# Designing a minibinder for a Barstar family protein

A tryptophan near the start of the target chain offers a binder a broad ring to lean on and a ring NH for hydrogen bonding. The target is a Barstar family protein, and its partner here is an 81-residue helical minibinder.

Target sequence: MKRWHEVRNATPWTSGLLPGDLADVPHAAPAARMAESAAVHGWWSARLDLAGAADKAGFLAACGRDLALPDYYGANWDALWDCLTDETLLPPQRRRLIVVDRWRRFAERDPGDWSAGRNLLREAAGHWSGTTAALVVLIRI

Starting binder: PSEEEIERRLREIAESIRELEEALARIKSPQIKQLVLQAFAGEIAPVLDEAARRGIESETFQSVVEAMDEVIQSVARALAQ

In silico complex, binder last:
Amino acid sequence: MKRWHEVRNATPWTSGLLPGDLADVPHAAPAARMAESAAVHGWWSARLDLAGAADKAGFLAACGRDLALPDYYGANWDALWDCLTDETLLPPQRRRLIVVDRWRRFAERDPGDWSAGRNLLREAAGHWSGTTAALVVLIRI
Amino acid sequence: PSEEEIERRLREIAESIRELEEALARIKSPQIKQLVLQAFAGEIAPVLDEAARRGIESETFQSVVEAMDEVIQSVARALAQ
Repeated sequence: MKRWHEVRNATPWTSGLLPGDLADVPHAAPAARMAESAAVHGWWSARLDLAGAADKAGFLAACGRDLALPDYYGANWDALWDCLTDETLLPPQRRRLIVVDRWRRFAERDPGDWSAGRNLLREAAGHWSGTTAALVVLIRI
Repeated sequence: PSEEEIERRLREIAESIRELEEALARIKSPQIKQLVLQAFAGEIAPVLDEAARRGIESETFQSVVEAMDEVIQSVARALAQ
């Protein structure tokens, strides 16, 4: 019996600390809107768009393109790990959000490297646990 | 848009809310639930705002509003613990 205006105005928000983690999120929650919500609260955010990735090289190239990685990023797993776990190599915001989007083609074509990349992102997010910083990775399904 | 088009979009939203509920159930962090909910609510709000503005009272519209209310309250409870 509530009207939409009443429901809309009750939508919750908190500025509390996000724990670092990787989670799957529904397709109907657009990457751009999650990035907007993060930005309003002072977070750094990026959309990792894997539409053009078909293999390891494509995934690593997308990371370099989309995640504001340093110019010397060598596009290999070790380089990606170093960039995501070094406070001096990430943007200065203490709270950071990566939304992984359009990944299904890559996962179907190269499931082994998708699994490796997803695990690297999960471990990188976990690296920041117990610190005053956070890296959150959301996989848009 | 016609009222027929709005009603079609409302049915699509109803299906998407079921997907949202399933995804939220698997998310451990209340703060992540909140982020996802805000993104989803923002995406569907223009359709619901238009339906409300036109005075649409279809069964689908009412069920969508009720489902969103339950999701919002569920996330609010998770944030409060």

All structures are computer models, and all effects on binding are predicted from them, not measured. Each candidate is built from and compared with the reference, the best design so far. Replacements are always in the binder.

## The middle of helix 2

Problem 1. Would E43I make a stronger or a weaker binder?

Solution. Weaker, the prediction suggests. In helix 2, E43 rests against target P30 and forms a salt bridge with target R33. Isoleucine cannot pair with that positive charge, which may explain why the candidate has no reliably modelled pose.

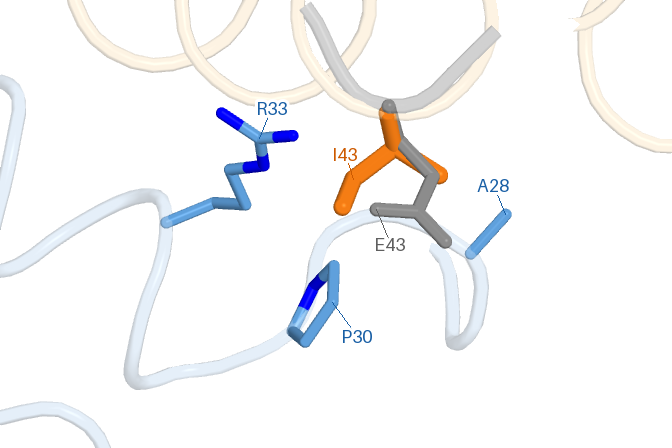
E43I near target A28, P30 and R33, with the old side chain gray, the new one orange and target residues blue. Throughout, dashed lines are the polar contacts of just the one model drawn; the text counts only contacts that most of the models share.

Problem 2. For binding, is A45L an upgrade or a downgrade?

Solution. A large predicted downgrade. A45, also in helix 2, only grazes target W4 and R8, and with leucine the binder's placement becomes uncertain. A branched, nonpolar side chain may fit this spot poorly.

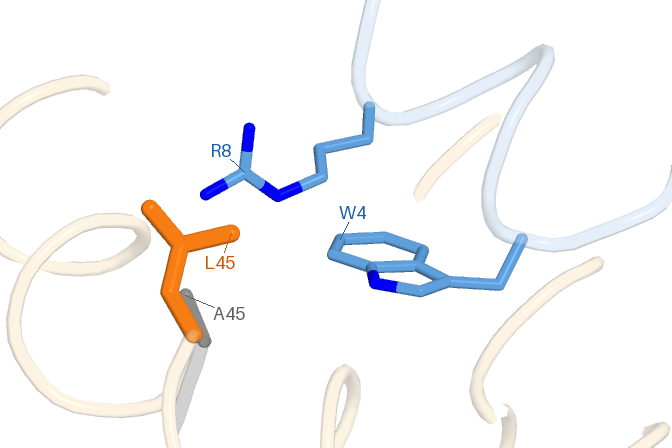
A45L beside target W4 and R8.

Problem 3. Is R26M+Q34T an improvement over the reference?

Solution. No, it is computed to be on par. In helix 1, position 26 loses a glancing contact with target I141. In helix 2, T34 gives up glutamine's hydrogen bond to the target P12 backbone but still touches P12 and W13 and adds T14, while binder L37 reaches target T11. New packing may offset the lost bond. Neither replacement is kept.

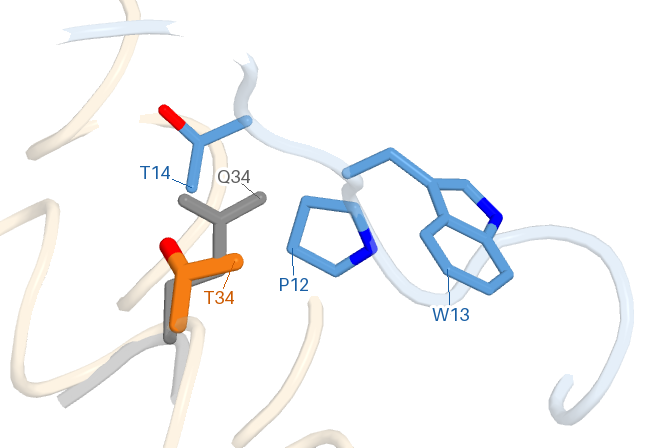
Q34T with target P12, W13 and T14.

Problem 4. Report the expected binding outcome of A39D.

Solution. Likely impaired relative to the reference. The methyl group of A39 nestles among target A29, R33 and M34, and aspartate yields no dependable pose. Burying a charge there probably costs more than the nearby arginine can repay.

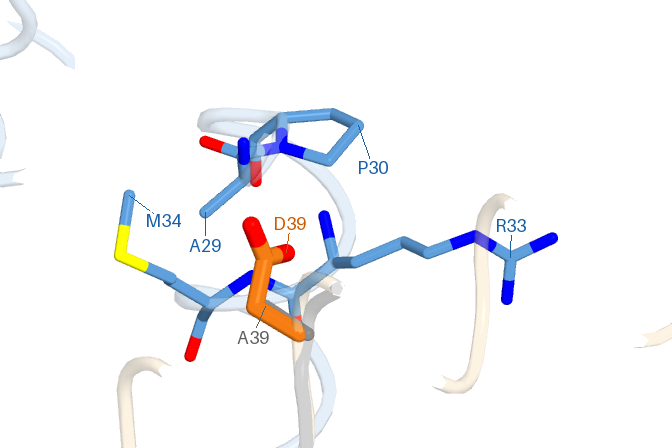
A39D laid onto the earlier design's pose, with target A29, P30, R33 and M34.

## The ends of helix 2 and their surroundings

Problem 5. Would Q38D+A52E bind more strongly or more weakly?

Solution. More strongly, by prediction. Late in helix 2, A52 has no lasting partner, whereas E52 lies against target W4 and H5, hydrogen bonding to their backbones and to the H5 side chain. D38 only brushes target T11 and S37, and binder positions 34 and 38 lose their bonds to the target P12 backbone. The glutamate's reach is a plausible benefit, but the replacements are not tested separately. Both enter the reference.

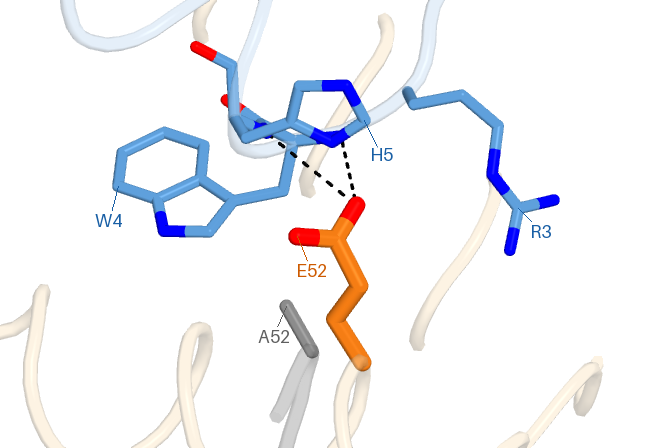
A52E with target R3, W4 and H5.

Problem 6. Is L35P+L48F an upgrade or a downgrade?

Solution. Neither; it is modelled as a sideways move and is not kept. L35 sits among target M34, S37, A38, W43 and L97, while proline touches only W13. F48 retains leucine's contact with target W4. Binder D38 gains a hydrogen bond to target S37 and binder I44 meets W4, perhaps offsetting the polar links that binder D49 and E52 lose.

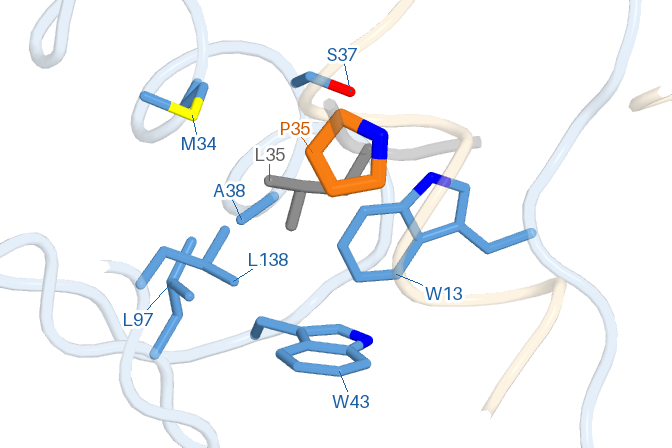
L35P amid target W13, M34, S37, A38, W43 and L97.

Problem 7. Does I27P+E57Y improve on the reference?

Solution. No, predicted binding is on par, so the reference stands. Both positions lie in loops at the fringe of the interface: proline drops faint contacts with target A23 and V25, and tyrosine skims target R3. Elsewhere, new hydrogen bonds to the target backbone at D24 and T14 may balance packing lost by binder L20 and I32.

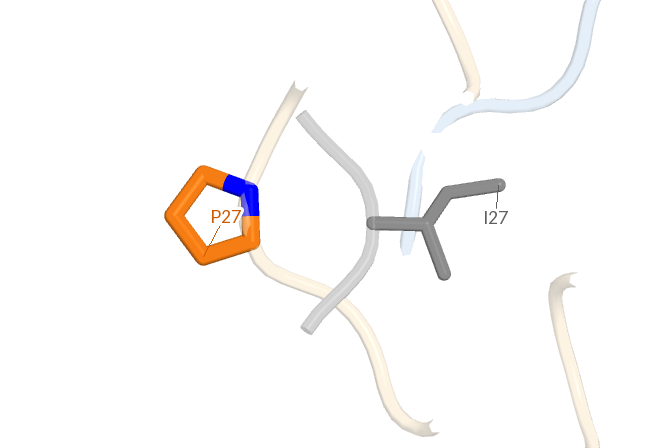
I27P, with the old binder laid onto the new pose and no target residue close enough to draw.

Problem 8. Report the expected outcome of L20R+E43L.

Solution. Binding is likely to be greatly impaired. L20, in helix 1, normally covers target P26, and E43 pairs with target R33. The candidate cannot be placed with confidence. This echoes E43I and again points to the salt bridge, although L20R may share the blame.

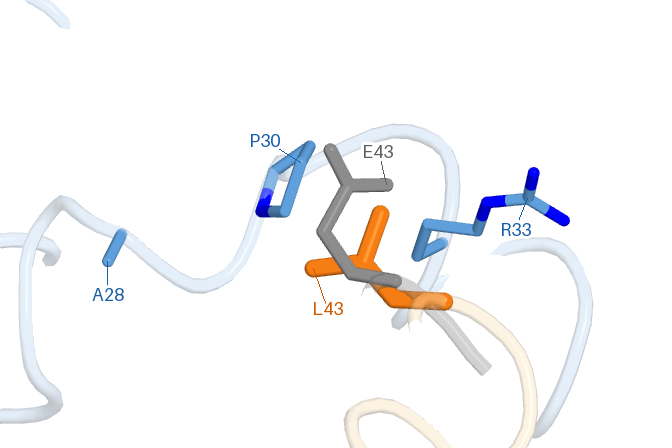
E43L near target A28, P30 and R33.

Problem 9. Would R26K+E52L be a stronger or a weaker binder?

Solution. Weaker, according to the model. Neither residue at position 26 holds a target contact. L52 loses the glutamate's packing and hydrogen bonds with target W4 and H5, and binder L79 leaves target P12. The likelier cause is that leucine's side chain cannot hydrogen bond, though R26K is not ruled out.

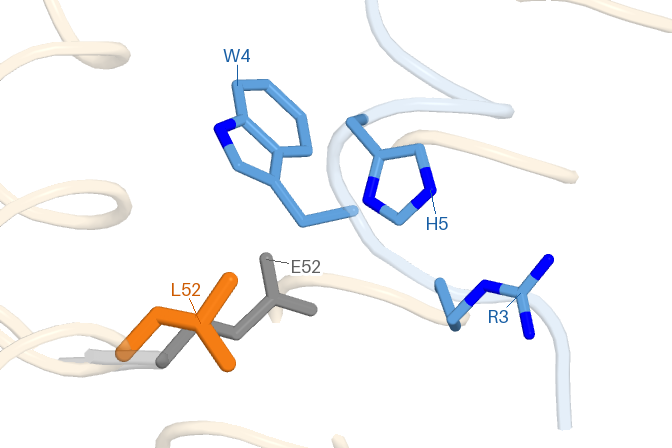
E52L beside target R3, W4 and H5.

## The hydrophobic patch and its rim

Problem 10. Is I32W an upgrade or a downgrade for binding?

Solution. A steep downgrade is predicted. Early in helix 2, I32 fits against target L18, W43, V136 and L138. Tryptophan is also hydrophobic, but its rigid rings are probably too large for this space, and no trustworthy pose emerges.

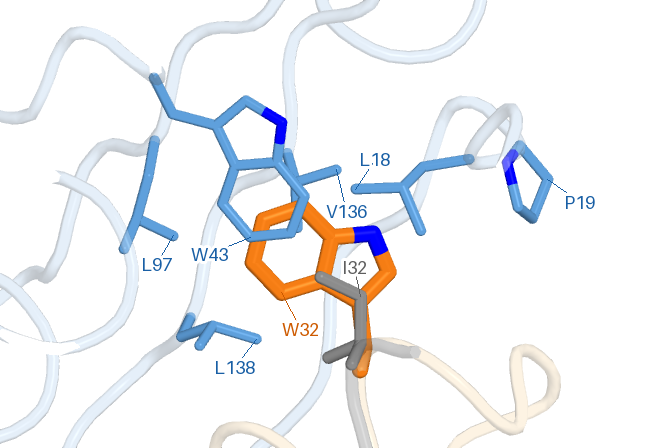
I32W among target L18, W43, V136 and L138.

Problem 11. Is L35I an improvement over the reference?

Solution. Yes, a large predicted improvement, and it is carried forward. Isoleucine keeps target M34, S37, A38 and W43 while letting go of L97, and binder I32 parts from target L18. One turn along, binder D38 now settles against target S37 and hydrogen bonds to S37 and H41. Moving the side chain's branch closer to the backbone may seat the helix better, so a nonpolar change can help a polar neighbour.

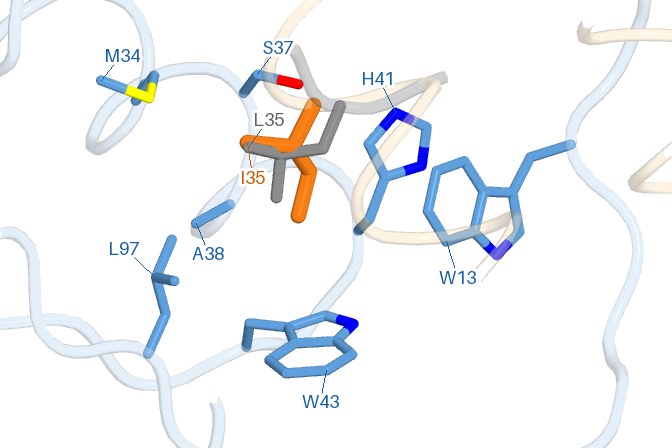
L35I with target M34, S37, A38, H41, W43 and L97.

Problem 12. Report the expected binding outcome of F40M.

Solution. Likely comparable to the reference, which stays. Methionine preserves this helix 2 position's contact with target A28 and adds P26. Binder E19 also reaches P26, and binder Q31 bonds to target R95. The aromatic ring seems dispensable, and the extra contacts bring no clear benefit.

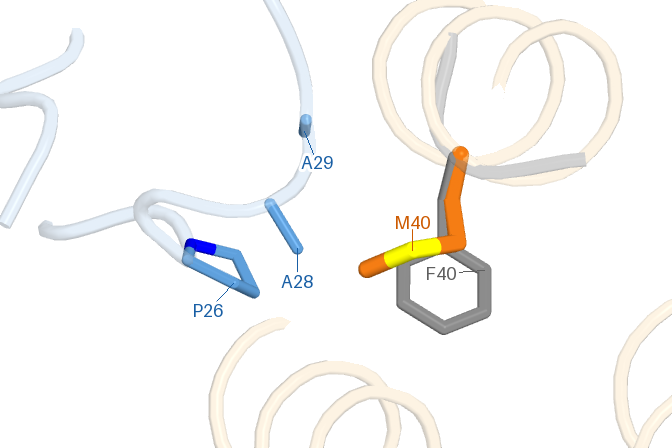
F40M near target P26, A28 and A29.

Problem 13. Would D38N strengthen or weaken binding?

Solution. It is predicted to weaken it sharply. Asparagine abandons target S37 and H41 for a hydrogen bond to the P12 backbone. Despite gains at target T14 and A10, binder K28 loses target D21 and binder I32 loses target W43. Since the two side chains are nearly the same size, aspartate's charge and its hydrogen bond accepting oxygens probably make the difference.

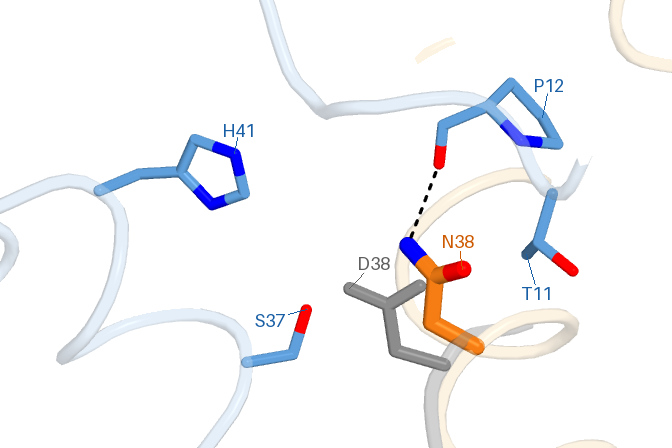
D38N with target T11, P12, S37 and H41.

## Around target A28 and R33, and out to helix 3

Problem 14. For binding, is S16E an upgrade or a downgrade?

Solution. A computed upgrade, which joins the reference. From helix 1, serine hardly reaches target A28, whereas the longer glutamate rests against it. Binder L79 also picks up target T14. No salt bridge appears, so reach may matter more than charge.

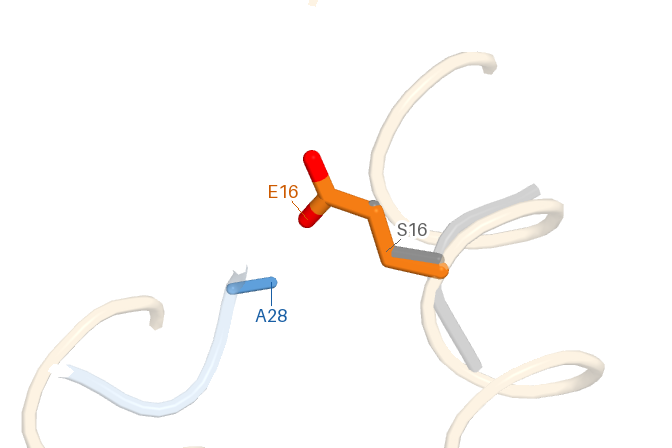
S16E beside target A28.

Problem 15. Does G42L+A76I improve on the reference?

Solution. No, it is a long step backward in predicted binding. The backbone of G42, in helix 2, hydrogen bonds to target R33; leucine merely leans on that arginine. In helix 3, I76 loses alanine's contact with target P12. Binder I32 and I35 shed packing too, suggesting that added bulk at one or both sites unseats the binder.

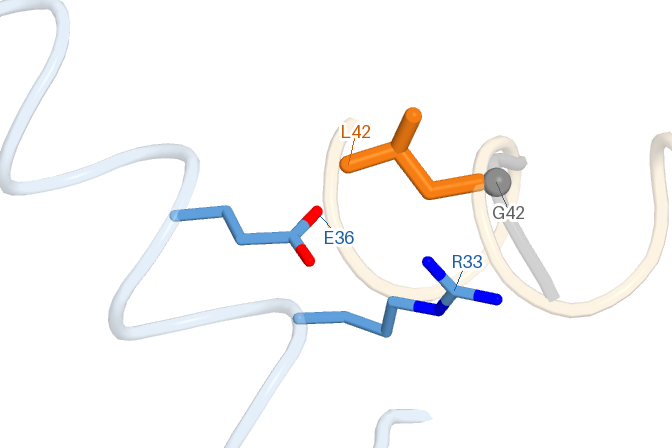
G42L with target R33 and E36.

Problem 16. Report the expected outcome of F40Y+L79Y.

Solution. Binding is likely impaired. Y40 still touches target A28. Near the end of helix 3, Y79 keeps target T14 but loses W13 and a backbone hydrogen bond to target S15. Binder L20 and A39 also slip off target P26 and A29, respectively. Either tyrosine could be responsible.

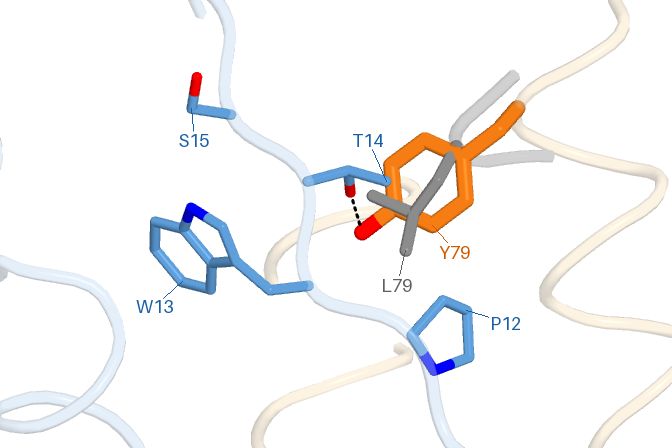
L79Y near target P12, W13, T14 and S15.

Problem 17. Would V36Y make a stronger or a weaker binder?

Solution. Much weaker, the model suggests. In helix 2, valine touches target V25. Tyrosine extends to A28, M34 and L138 as well and bonds to the target P26 backbone. Helix 1 finds some new partners, but binder E16, L20 and I35 lose target A28, P26 and M34, respectively. The large ring appears to win contacts by displacing its neighbours.

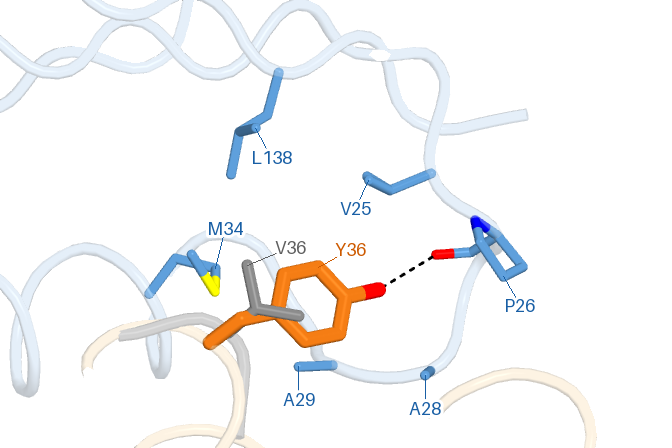
V36Y among target V25, P26, A28, M34 and L138.

## The binding face of helix 2

Problem 18. Is Q31E+A45Q an upgrade or a downgrade?

Solution. A predicted upgrade, and both replacements are kept. Q31 touches target L18, whereas E31 lies against target W43, hydrogen bonds to it and forms a salt bridge with target R95. Q45 only skims target M1, K2 and W4. The new charge pair plausibly outweighs the polar links that binder D49 and E52 lose at target W4 and R8, although its effect is not isolated. Glutamine's acceptance at 45 also suggests that size alone does not explain A45L.

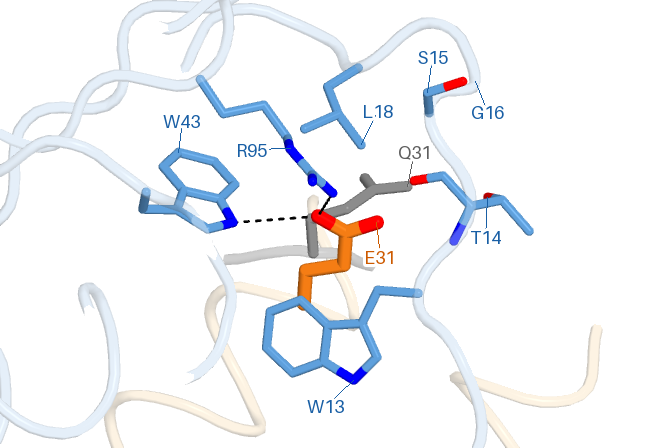
Q31E with target L18, W43 and R95.

Problem 19. Is A39L an improvement over the reference?

Solution. No, it is a major predicted step backward. Leucine keeps target M34 but exchanges A29 and R33 for S37. The binder shifts, and its E31 loses the bonds to target W43 and R95. Together with A39D, this suggests a recess with room for little more than a methyl group.

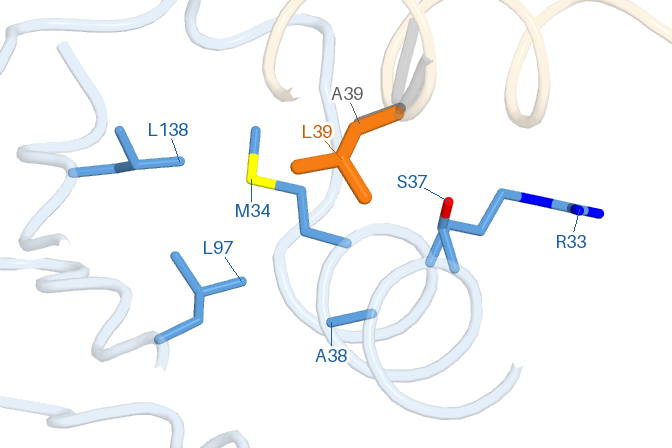
A39L, with the old binder laid onto the new pose, near target R33, M34, S37 and A38.

## The whole interface

The best design is the candidate from Problem 18, carrying S16E+Q31E+L35I+Q38D+A45Q+A52E. It is predicted to bind far better than the starting binder, and its interface is modelled with confidence.

Final binder: PSEEEIERRLREIAEEIRELEEALARIKSPEIKQIVLDAFAGEIQPVLDEAERRGIESETFQSVVEAMDEVIQSVARALAQ

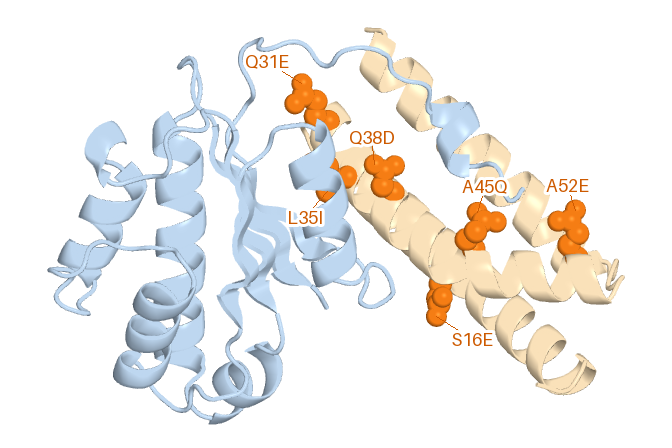
The final complex, with the target pale blue, the binder pale orange and side chains that differ from the start as orange spheres.

The predictions favor an interface carried by helix 2, with modestly sized nonpolar side chains at its centre: I32 against target W43, V136 and L138, I35 against target M34 and A38, V36 on target V25, and a small A39 beside target A29 and R33.

Around that centre they favor acidic side chains with specific partners: E31 for target W43 and R95, D38 for target S37 and H41, and E43 for target R33, which also bonds to the binder's G42 backbone. From helix 1, E16 reaches target A28 and L20 covers target P26. Target W4 is met by the binder's nonpolar L48, M68 and I72. Glutamate appears preferable at 52, though it holds no steady contact in the final model, and position 40 accepts phenylalanine or methionine.

The predictions argue against large rings at 32 and 36, bulk or charge at 39, loss of the carboxylate at 38 or 43, and leucine at 45. Enlarging 42 and 76, or placing tyrosines at 40 and 79, is also disfavored, though those replacements are tested only in pairs.